An antibody Fv against the SH3 domain of abl-1

The surface that this antibody covered lay on the SH3 domain of the tyrosine-protein kinase abl-1 from Caenorhabditis elegans. Its strands offered tryptophans, an isoleucine and a leucine alongside charged side chains, and around them lay an acidic loop, a loop bearing asparagine and lysine, and the amino terminus. Every structure and outcome here was computed, and no affinity was measured.

The target sequence was: SSAPLFVALYDFHGVGEEQLSLRKGDQVRILGYNKNNEWCEARLYSTRKNDASNQRRLGEIGWVPSNFIAPYNS

The starting antibody was: VH: QITLKESGPTLVKPTQTLTLTCTFSGFGKSQKPGTVSWIRQPPGKALEWLALIPMIDDKSNNPSLKSRLTVTKDTSKNQVVLTMTNMDPVDTATYYCARLFLKSQREYWGQGTLVTVSS VL: DIQMTQSPSSLSTSVGDRVTITCRASQGIYERLAWYQQKPGKAPKLLIYESSFLQSGVASRFSGSGSGTDFTFTISSLQPEDVATYFCQQREFDLRTFGQGTKLEIK

Folding the sequences together gives this model.
């Protein structure tokens, strides 16, 4: 079946090639966590707005702070 | 130009400890992003993933290989180090380091270094 | 530990043909699968991640699909430069296991 989804609670401005930028309401799948669980590796699954800019962002992967996201089905 | 290079001994005796260093260049100010993996390939055989260290962490090991492996990084020297204890002839392989940038999913691989384990 | 089984182990076909390689996981891995190409004497190159996402700069004749345990890699029209060994890799579990590889040759 499908993997669980998480939702961005806040905007996050990721820097460089490692961090994934999120807008509040973006949905992600968590792929893993760093050693101390303060960061999670996330893949952008969907966005609130469905425009060309956001379509290009789908599938992007990067680190986000773990406390910036929460379970979508909670 | 982004490059990775593996360095270390090419011949190791059984039971000795192997230390390989992966050195990065060409990243400019983006010296910290992504993850670094160690992969090996015995001659004529399949790839075997050994370890991954997120560059965000100070240290990390792959739990599935932990009894023999340690991976550490020194970001001030743009290096990641693999240490494997108790080498055996079955560990003879070409060892690669690779750096994956998470956002782009681009991977940069070293050319590999053949390590022969033999008495 | 998870086993990744590729089929076939080798394949010889003609330029222009459609090539299909499969990869089966011993446990469910959702869509956490990558495909790599390795040419002789070279390091592997990532072609596809997360089962179906094509890496930037990779030709559109390459594609991937599948989820759970069964995955397919396709070259829609084989080109001479596609002669290589292809590996799948699961990325769901801590040990990111590769399949044993599929050697692709041209007749």
């Amino acid at each position: 079946s499908s993997a669980p989804l998480f939702v961005a609670l806040y905007d996050f401005h990721g820097v460089g090639e490692e961090q994934l930028s999120l807008r509040k309401g973006d949905q992600v799948r968590i792929l893993g966590y760093n050693k101390n669980n303060e960061w999670c590796e996330a893949r952008l699954y969907s966005t609130r707005k469905n425009d060309a800019s956001n379509q290009r962002r789908l599938g992007e992967i990067g680190w986000v702070p773990s406390n910036f996201i929460a379970p979508y089905n909670s | 130009q982004i490059t990775l290079k593996e360095s270390g001994p090419t011949l190791v005796k059984p039971t000795q400890t192997l230390t390989l260093t992966c050195t990065f260049s060409g990243f400019g100010k983006s010296q910290k992003p992504g993850t670094v993996s160690w992969i090996r390939q015995p001659p004529g055989k399949a790839l075997e993933w050994l370890a991954l260290i997120p560059m965000i962490d100070d240290k990390s090991n792959n739990p599935s290989l932990k009894s023999r492996l340690t991976v550490t990084k020194d970001t001030s020297k743009n290096q990641v180090v693999l240490t494997m204890t108790n080498m055996d002839p079955v560990d003879t392989a070409t060892y690669y380091c690779a750096r994956l940038f998470l956002k782009s999913q681009r991977e940069y691989w070293g050319q590999g270094t053949l390590v022969t384990v033999s008495s | 530990d998870i086993q990744m089984t590729q089929s076939p182990s080798s394949l010889s076909t003609s330029v222009g043909d459609r090539v299909t390689i499969t990869c089966r996981a011993s446990q469910g891995i959702y869509e956490r699968l990558a495909w790599y190409q390795q040419k002789p004497g070279k390091a592997p190159k990532l072609l596809i991640y997360e089962s179906s996402f094509l890496q930037s700069g990779v030709a559109s004749r390459f594609s991937g699909s599948g989820s759970g345990t069964d995955f397919t890699f396709t070259i829609s029209s084989l080109q001479p430069e596609d002669v290589a060994t292809y590996f799948c890799q699961q990325r769901e579990f801590d040990l990111r296991t590769f399949g044993q590889g599929t050697k692709l040759e041209i007749k």

Numbering runs sequentially along each chain, not by an antibody scheme. Antibody residues are marked heavy or light, and all others are the target's. Each round mutated the incumbent, the best design so far, and was judged against it.

In round one, the variant with heavy M55Y and heavy N61P was predicted to bind more strongly than the starting design. In CDR-H2, heavy Met55 had made no lasting contact, whereas the tyrosine lay against Glu18 and Trp63 and hydrogen-bonded to Gln19. Heavy position 61 stayed out of the interface, and heavy Pro33 and heavy Gly34 let go of Glu18. The new ring may have helped, but the mutations were not separated. Both were carried forward.

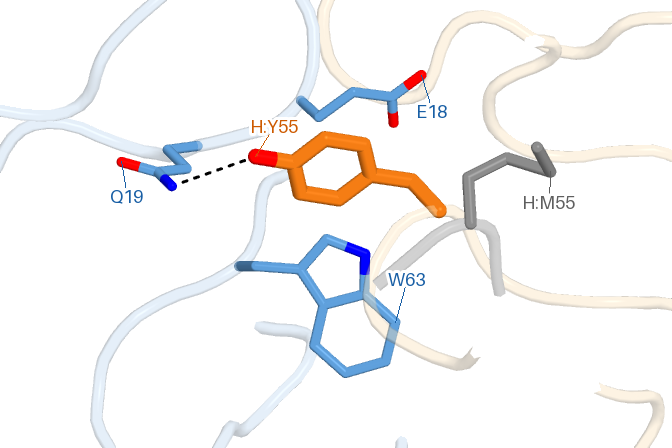
Heavy M55Y is shown beside target Glu18, Gln19 and Trp63, with the old side chain gray, the new one orange and the target's residues blue. These views use one predicted model apiece and draw its polar contacts as dashes; a bond that most other predictions lack is treated as absent in the text.

Round two altered the antibody by heavy D57S, and its modelled grip loosened. Heavy Asp57, in CDR-H2, had hydrogen-bonded to Asn34 and the backbone of Lys35. With serine, the antibody could not be placed reliably on the target, so it was only a guess that the shorter, uncharged side chain suited this loop less well. The aspartate stayed.

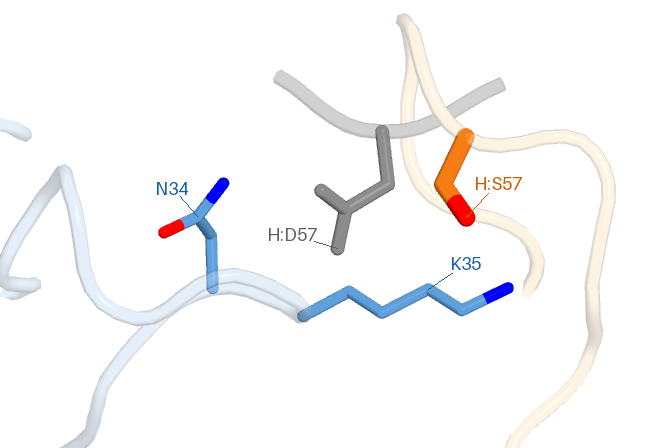
Heavy D57S is overlaid on the earlier design's pose, near target Asn34 and Lys35.

With heavy I56F in round three, binding was expected to increase. Old and new side chains alike reached from CDR-H2 to Asn34, Trp39 and Trp63, and a broad aromatic ring plausibly covered the tryptophans better. The gain came even though heavy Pro54 left Trp63 and heavy Asp57 lost its hydrogen bonds, suggesting that those bonds were dispensable here. This variant became the incumbent.

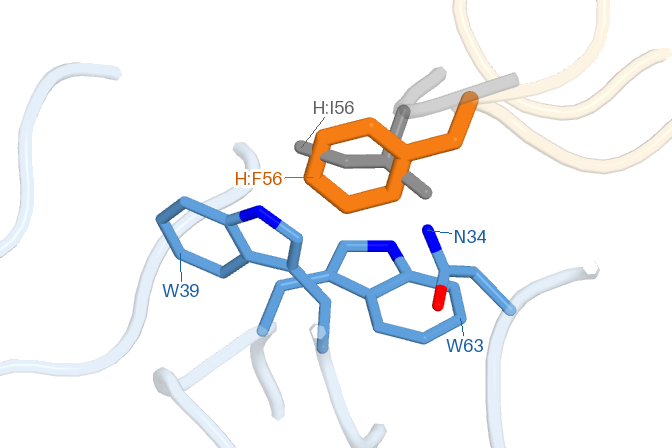
Heavy I56F is shown with target Asn34, Trp39 and Trp63.

In round four, computed binding strength for heavy K103S seemed lower than the incumbent's. At this CDR-H3 position, serine kept the backbone hydrogen bonds to Glu17 and Ile61 and still leaned on Glu17, so the contacts did not explain the loss. Perhaps a long, positive side chain suited the acidic loop. The lysine was retained.

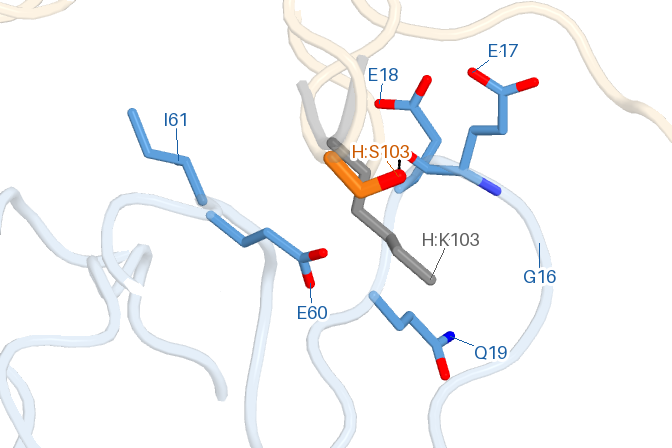
Heavy K103S is shown among target Gly16, Glu17, Glu18, Gln19, Glu60 and Ile61.

Against the incumbent, heavy Y55V in round five likely tied on predicted binding. The tyrosine had by now been resting on Glu18 and Trp63, and valine reached only Trp63. Apparently a small hydrophobic side chain was enough, which cautioned against crediting the ring for round one. The incumbent kept its tyrosine.

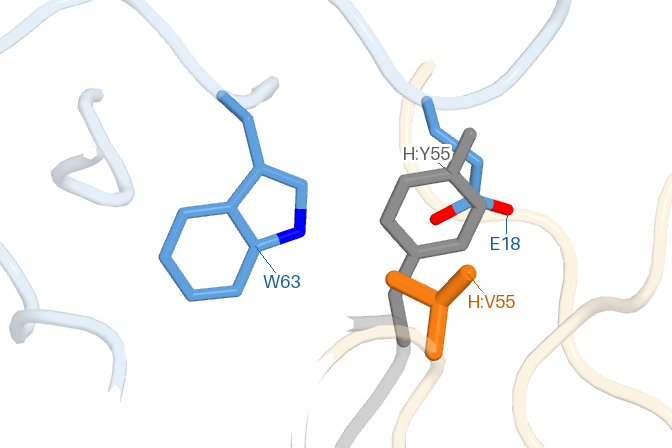
Heavy Y55V is shown beside target Glu18 and Trp63.

Round six's variant, light E92R, was predicted to be a stronger binder. Neither side chain at this CDR-L3 position made lasting contact with the target. Elsewhere, light Tyr30 gained contact with Pro4, while light Glu31 met Ser2 and hydrogen-bonded to the backbone of Ala3. The charge reversal may have acted indirectly, by changing how CDR-L1 sat against the target's amino terminus. The arginine was carried forward.

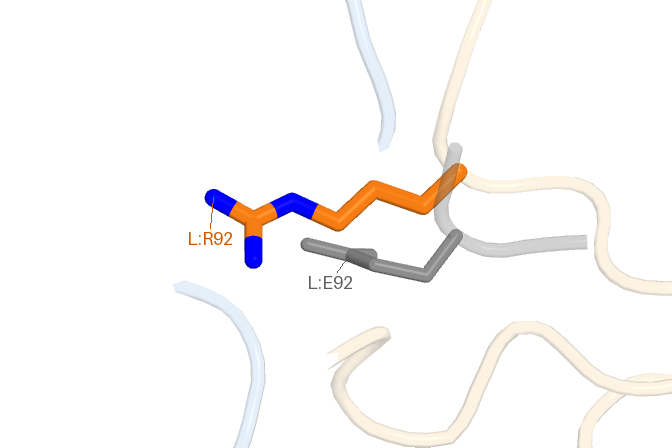
Light E92R is shown with no target residue close enough to be drawn.

Round seven brought heavy Q105F together with light Y49S, and the predicted grip slackened. Heavy Gln105 in CDR-H3 and light Tyr49 in the framework had both pressed on Ile61. Phenylalanine still did so, but serine fell short. Heavy Phe56 also lost Asn34, heavy Leu102 lost Trp63, light Tyr30 lost Pro4, and light Arg32 came near the similarly charged Arg43. The disturbance seemed widespread, and neither mutation could be blamed alone. Both were dropped.

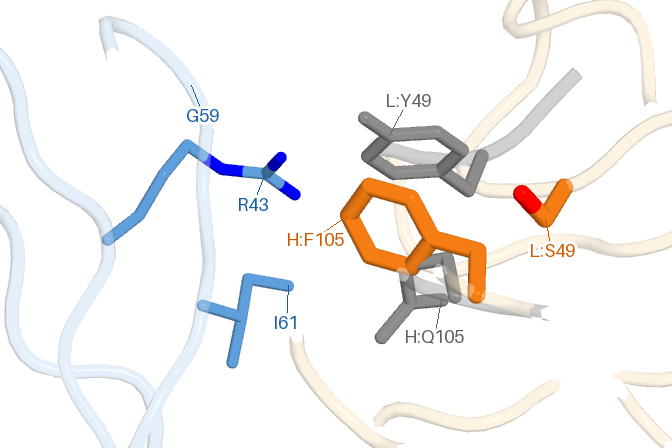
Heavy Q105F and light Y49S are shown with target Arg43, Gly59 and Ile61.

Once heavy P54N was made in round eight, binding was expected to rise. The CDR-H2 proline had no persistent contact at this stage, and asparagine only grazed Asn34 and Trp63. Light Ser67 gained a hydrogen bond to Ser1, while heavy Lys103 lost its bond to the backbone of Gly16. These contacts gave no clear explanation, though removing a rigid proline may have let the loop settle. The asparagine joined the incumbent.

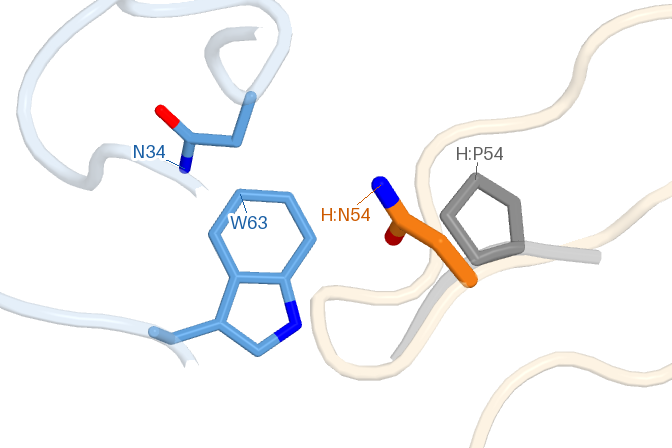
Heavy P54N is shown near target Asn34 and Trp63.

In round nine, modelled binding for heavy Y55F with heavy D58Y appeared weaker. Phenylalanine preserved the packing on Glu18 and Trp63. Further along CDR-H2, the new tyrosine still touched Lys35 but lacked the aspartate's hydrogen bond to its backbone, and heavy Leu102 lost contact with Glu41. Since valine had been tolerated at heavy position 55, removing an acid beside a lysine was the likelier cause, though it was never tested alone. Neither mutation was kept.

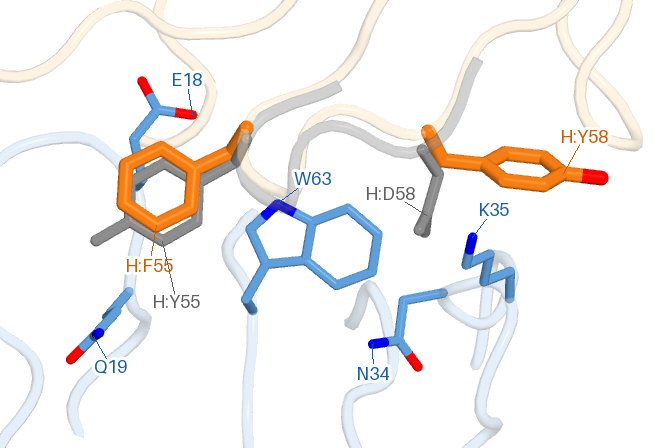
Heavy Y55F and heavy D58Y are shown with target Glu18, Gln19, Asn34, Lys35 and Trp63.

Set against the incumbent, heavy F56V in round ten likely lost on predicted binding. Valine touched the same Asn34, Trp39 and Trp63 as phenylalanine had. With isoleucine also having ranked below phenylalanine, the inference was that these tryptophans favored a large, flat surface over a smaller, branched one. The phenylalanine stayed.

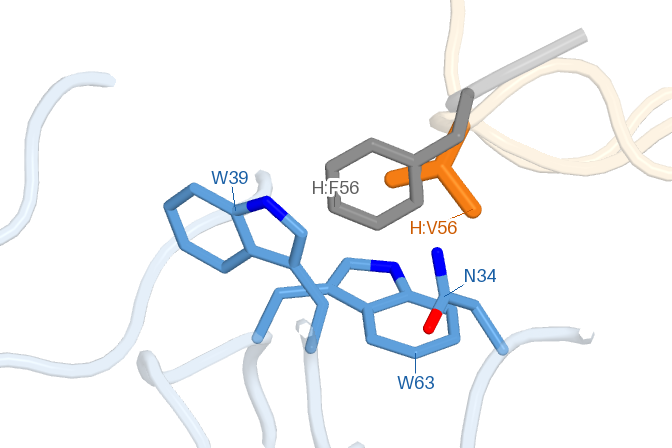
Heavy F56V is shown with target Asn34, Trp39 and Trp63.

The heavy P33G variant of round eleven was computed to bind about as well as the incumbent. The CDR-H1 proline had been out of steady contact. Glycine brushed Glu18, and the backbone of heavy Gly34 regained its hydrogen bond to that residue. The cost of ordering a more flexible loop may have offset the bond, and the incumbent stood.

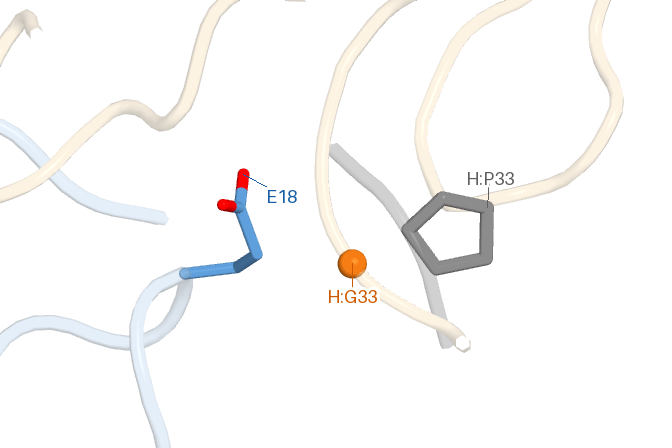
Heavy P33G is shown beside target Glu18.

Round twelve introduced light Y30R, which left the modelled grip much as it was. The CDR-L1 tyrosine had lain along Ser1, Ser2, Ala3 and Pro4, and arginine covered all but Pro4. Light Glu31 lost its salt bridge to Arg43, while heavy Lys103 recovered its hydrogen bond to Gly16. The terminus seemed to accept a long side chain in place of a ring, but the mutation was not adopted.

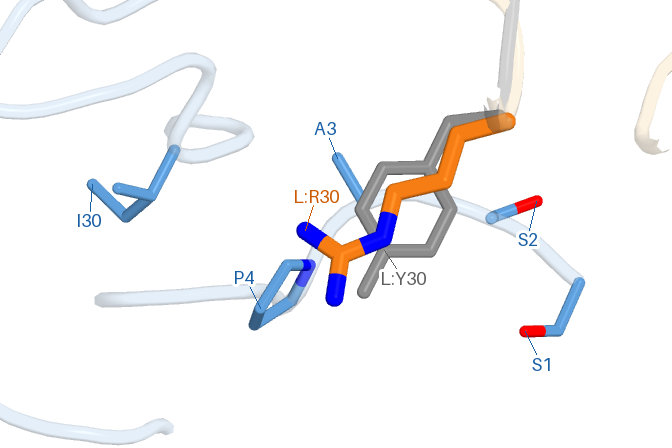
Light Y30R is shown with target Ser1, Ser2, Ala3, Pro4 and Ile30.

With light R32D in round thirteen, binding was expected to stay level. This CDR-L1 arginine had rested on Leu31, hydrogen-bonded to its backbone and formed a salt bridge with Glu41, whereas aspartate scarcely reached Leu31. Light Glu50 also left Ile61, and heavy Lys103 again bonded to Gly16. The contacts did not explain the tie, a reminder that an attractive-looking salt bridge may contribute little. The arginine remained.

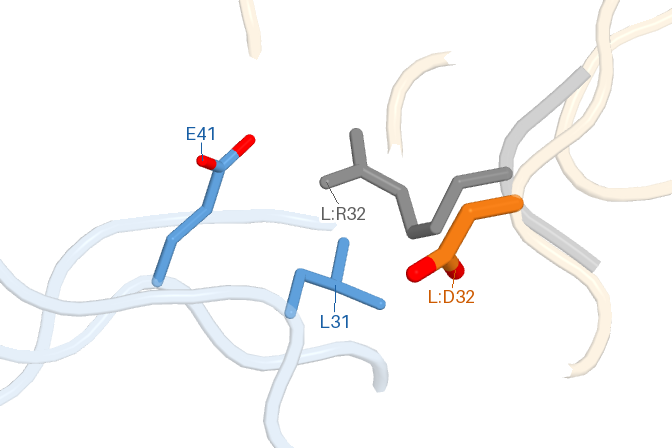
Light R32D is shown beside target Leu31 and Glu41.

In round fourteen, predicted binding strength for heavy L102K seemed level with the incumbent's. In CDR-H3, lysine kept leucine's backbone hydrogen bond to Glu18 and its packing on Glu18, Glu41, Ile61 and Trp63. It lost Gly62 and added a salt bridge to Glu41. Its hydrocarbon stem probably stood in for leucine, while the bridge may only have repaid the cost of taking a charge out of water. The leucine was retained.

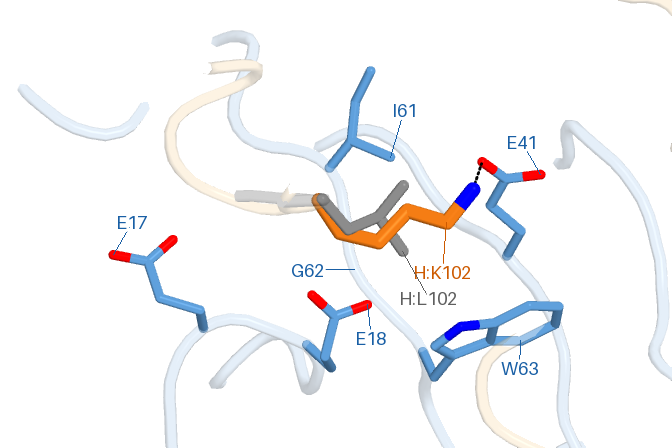
Heavy L102K is shown among target Glu17, Glu18, Glu41, Ile61, Gly62 and Trp63.

Light F53W, in round fifteen, likely tied with the incumbent on computed binding. The CDR-L2 phenylalanine had lain against Arg43 and Gly59, and tryptophan lay against Leu58 and Gly59. The larger ring apparently just traded neighbors, and the incumbent was unchanged.

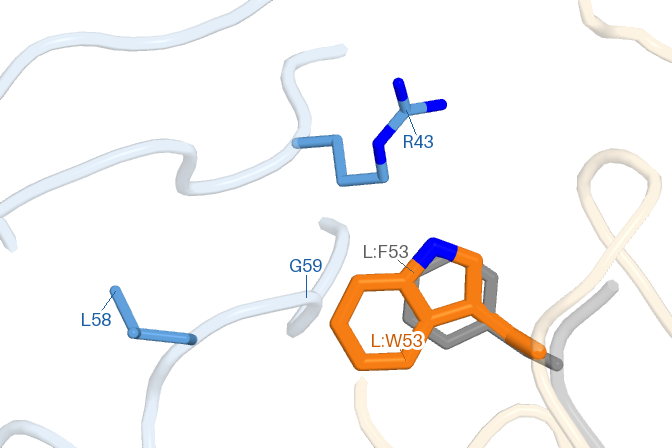
Light F53W is shown with target Arg43, Leu58 and Gly59.

The best design was therefore the one from round eight, carrying heavy P54N, M55Y, I56F and N61P together with light E92R. It was predicted to bind far better than the start, and its interface was modelled with confidence.

Its sequence was: VH: QITLKESGPTLVKPTQTLTLTCTFSGFGKSQKPGTVSWIRQPPGKALEWLALINYFDDKSPNPSLKSRLTVTKDTSKNQVVLTMTNMDPVDTATYYCARLFLKSQREYWGQGTLVTVSS VL: DIQMTQSPSSLSTSVGDRVTITCRASQGIYERLAWYQQKPGKAPKLLIYESSFLQSGVASRFSGSGSGTDFTFTISSLQPEDVATYFCQQRRFDLRTFGQGTKLEIK

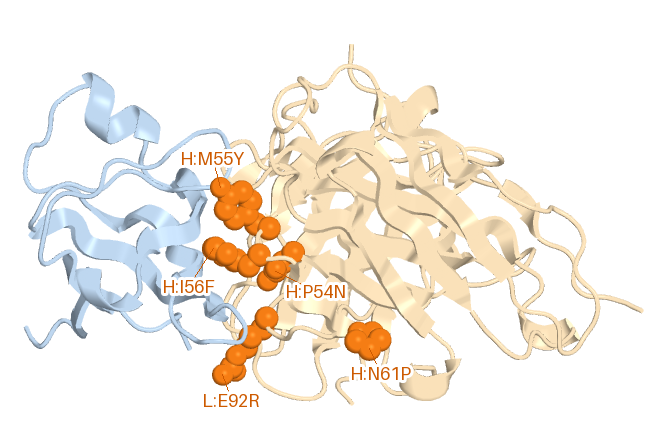
The whole final complex is shown with the target pale blue, the antibody pale orange and the side chains that differ from the start as orange spheres.

Taken together, the predictions favored an interface carried by CDR-H2 and CDR-H3. They preferred an aromatic ring at heavy position 56, against Trp39 and Trp63, and lysine over serine at heavy 103, beside Glu17. Heavy 102 accepted leucine or lysine across Ile61 and Trp63, and heavy 55 accepted tyrosine or valine. Near Asn34 and Lys35, aspartate was favored at heavy 57 and, less certainly, at heavy 58. Asparagine at heavy 54 and arginine at light 92 helped with little or no direct contact, whereas light 30, 32 and 53 touched the target yet tolerated the replacements tried.

What the predictions advised against was shrinking heavy 56, putting serine at heavy 57 or 103, and making the paired changes that disturbed the packing around Ile61 or removed the hydrogen bond to Lys35.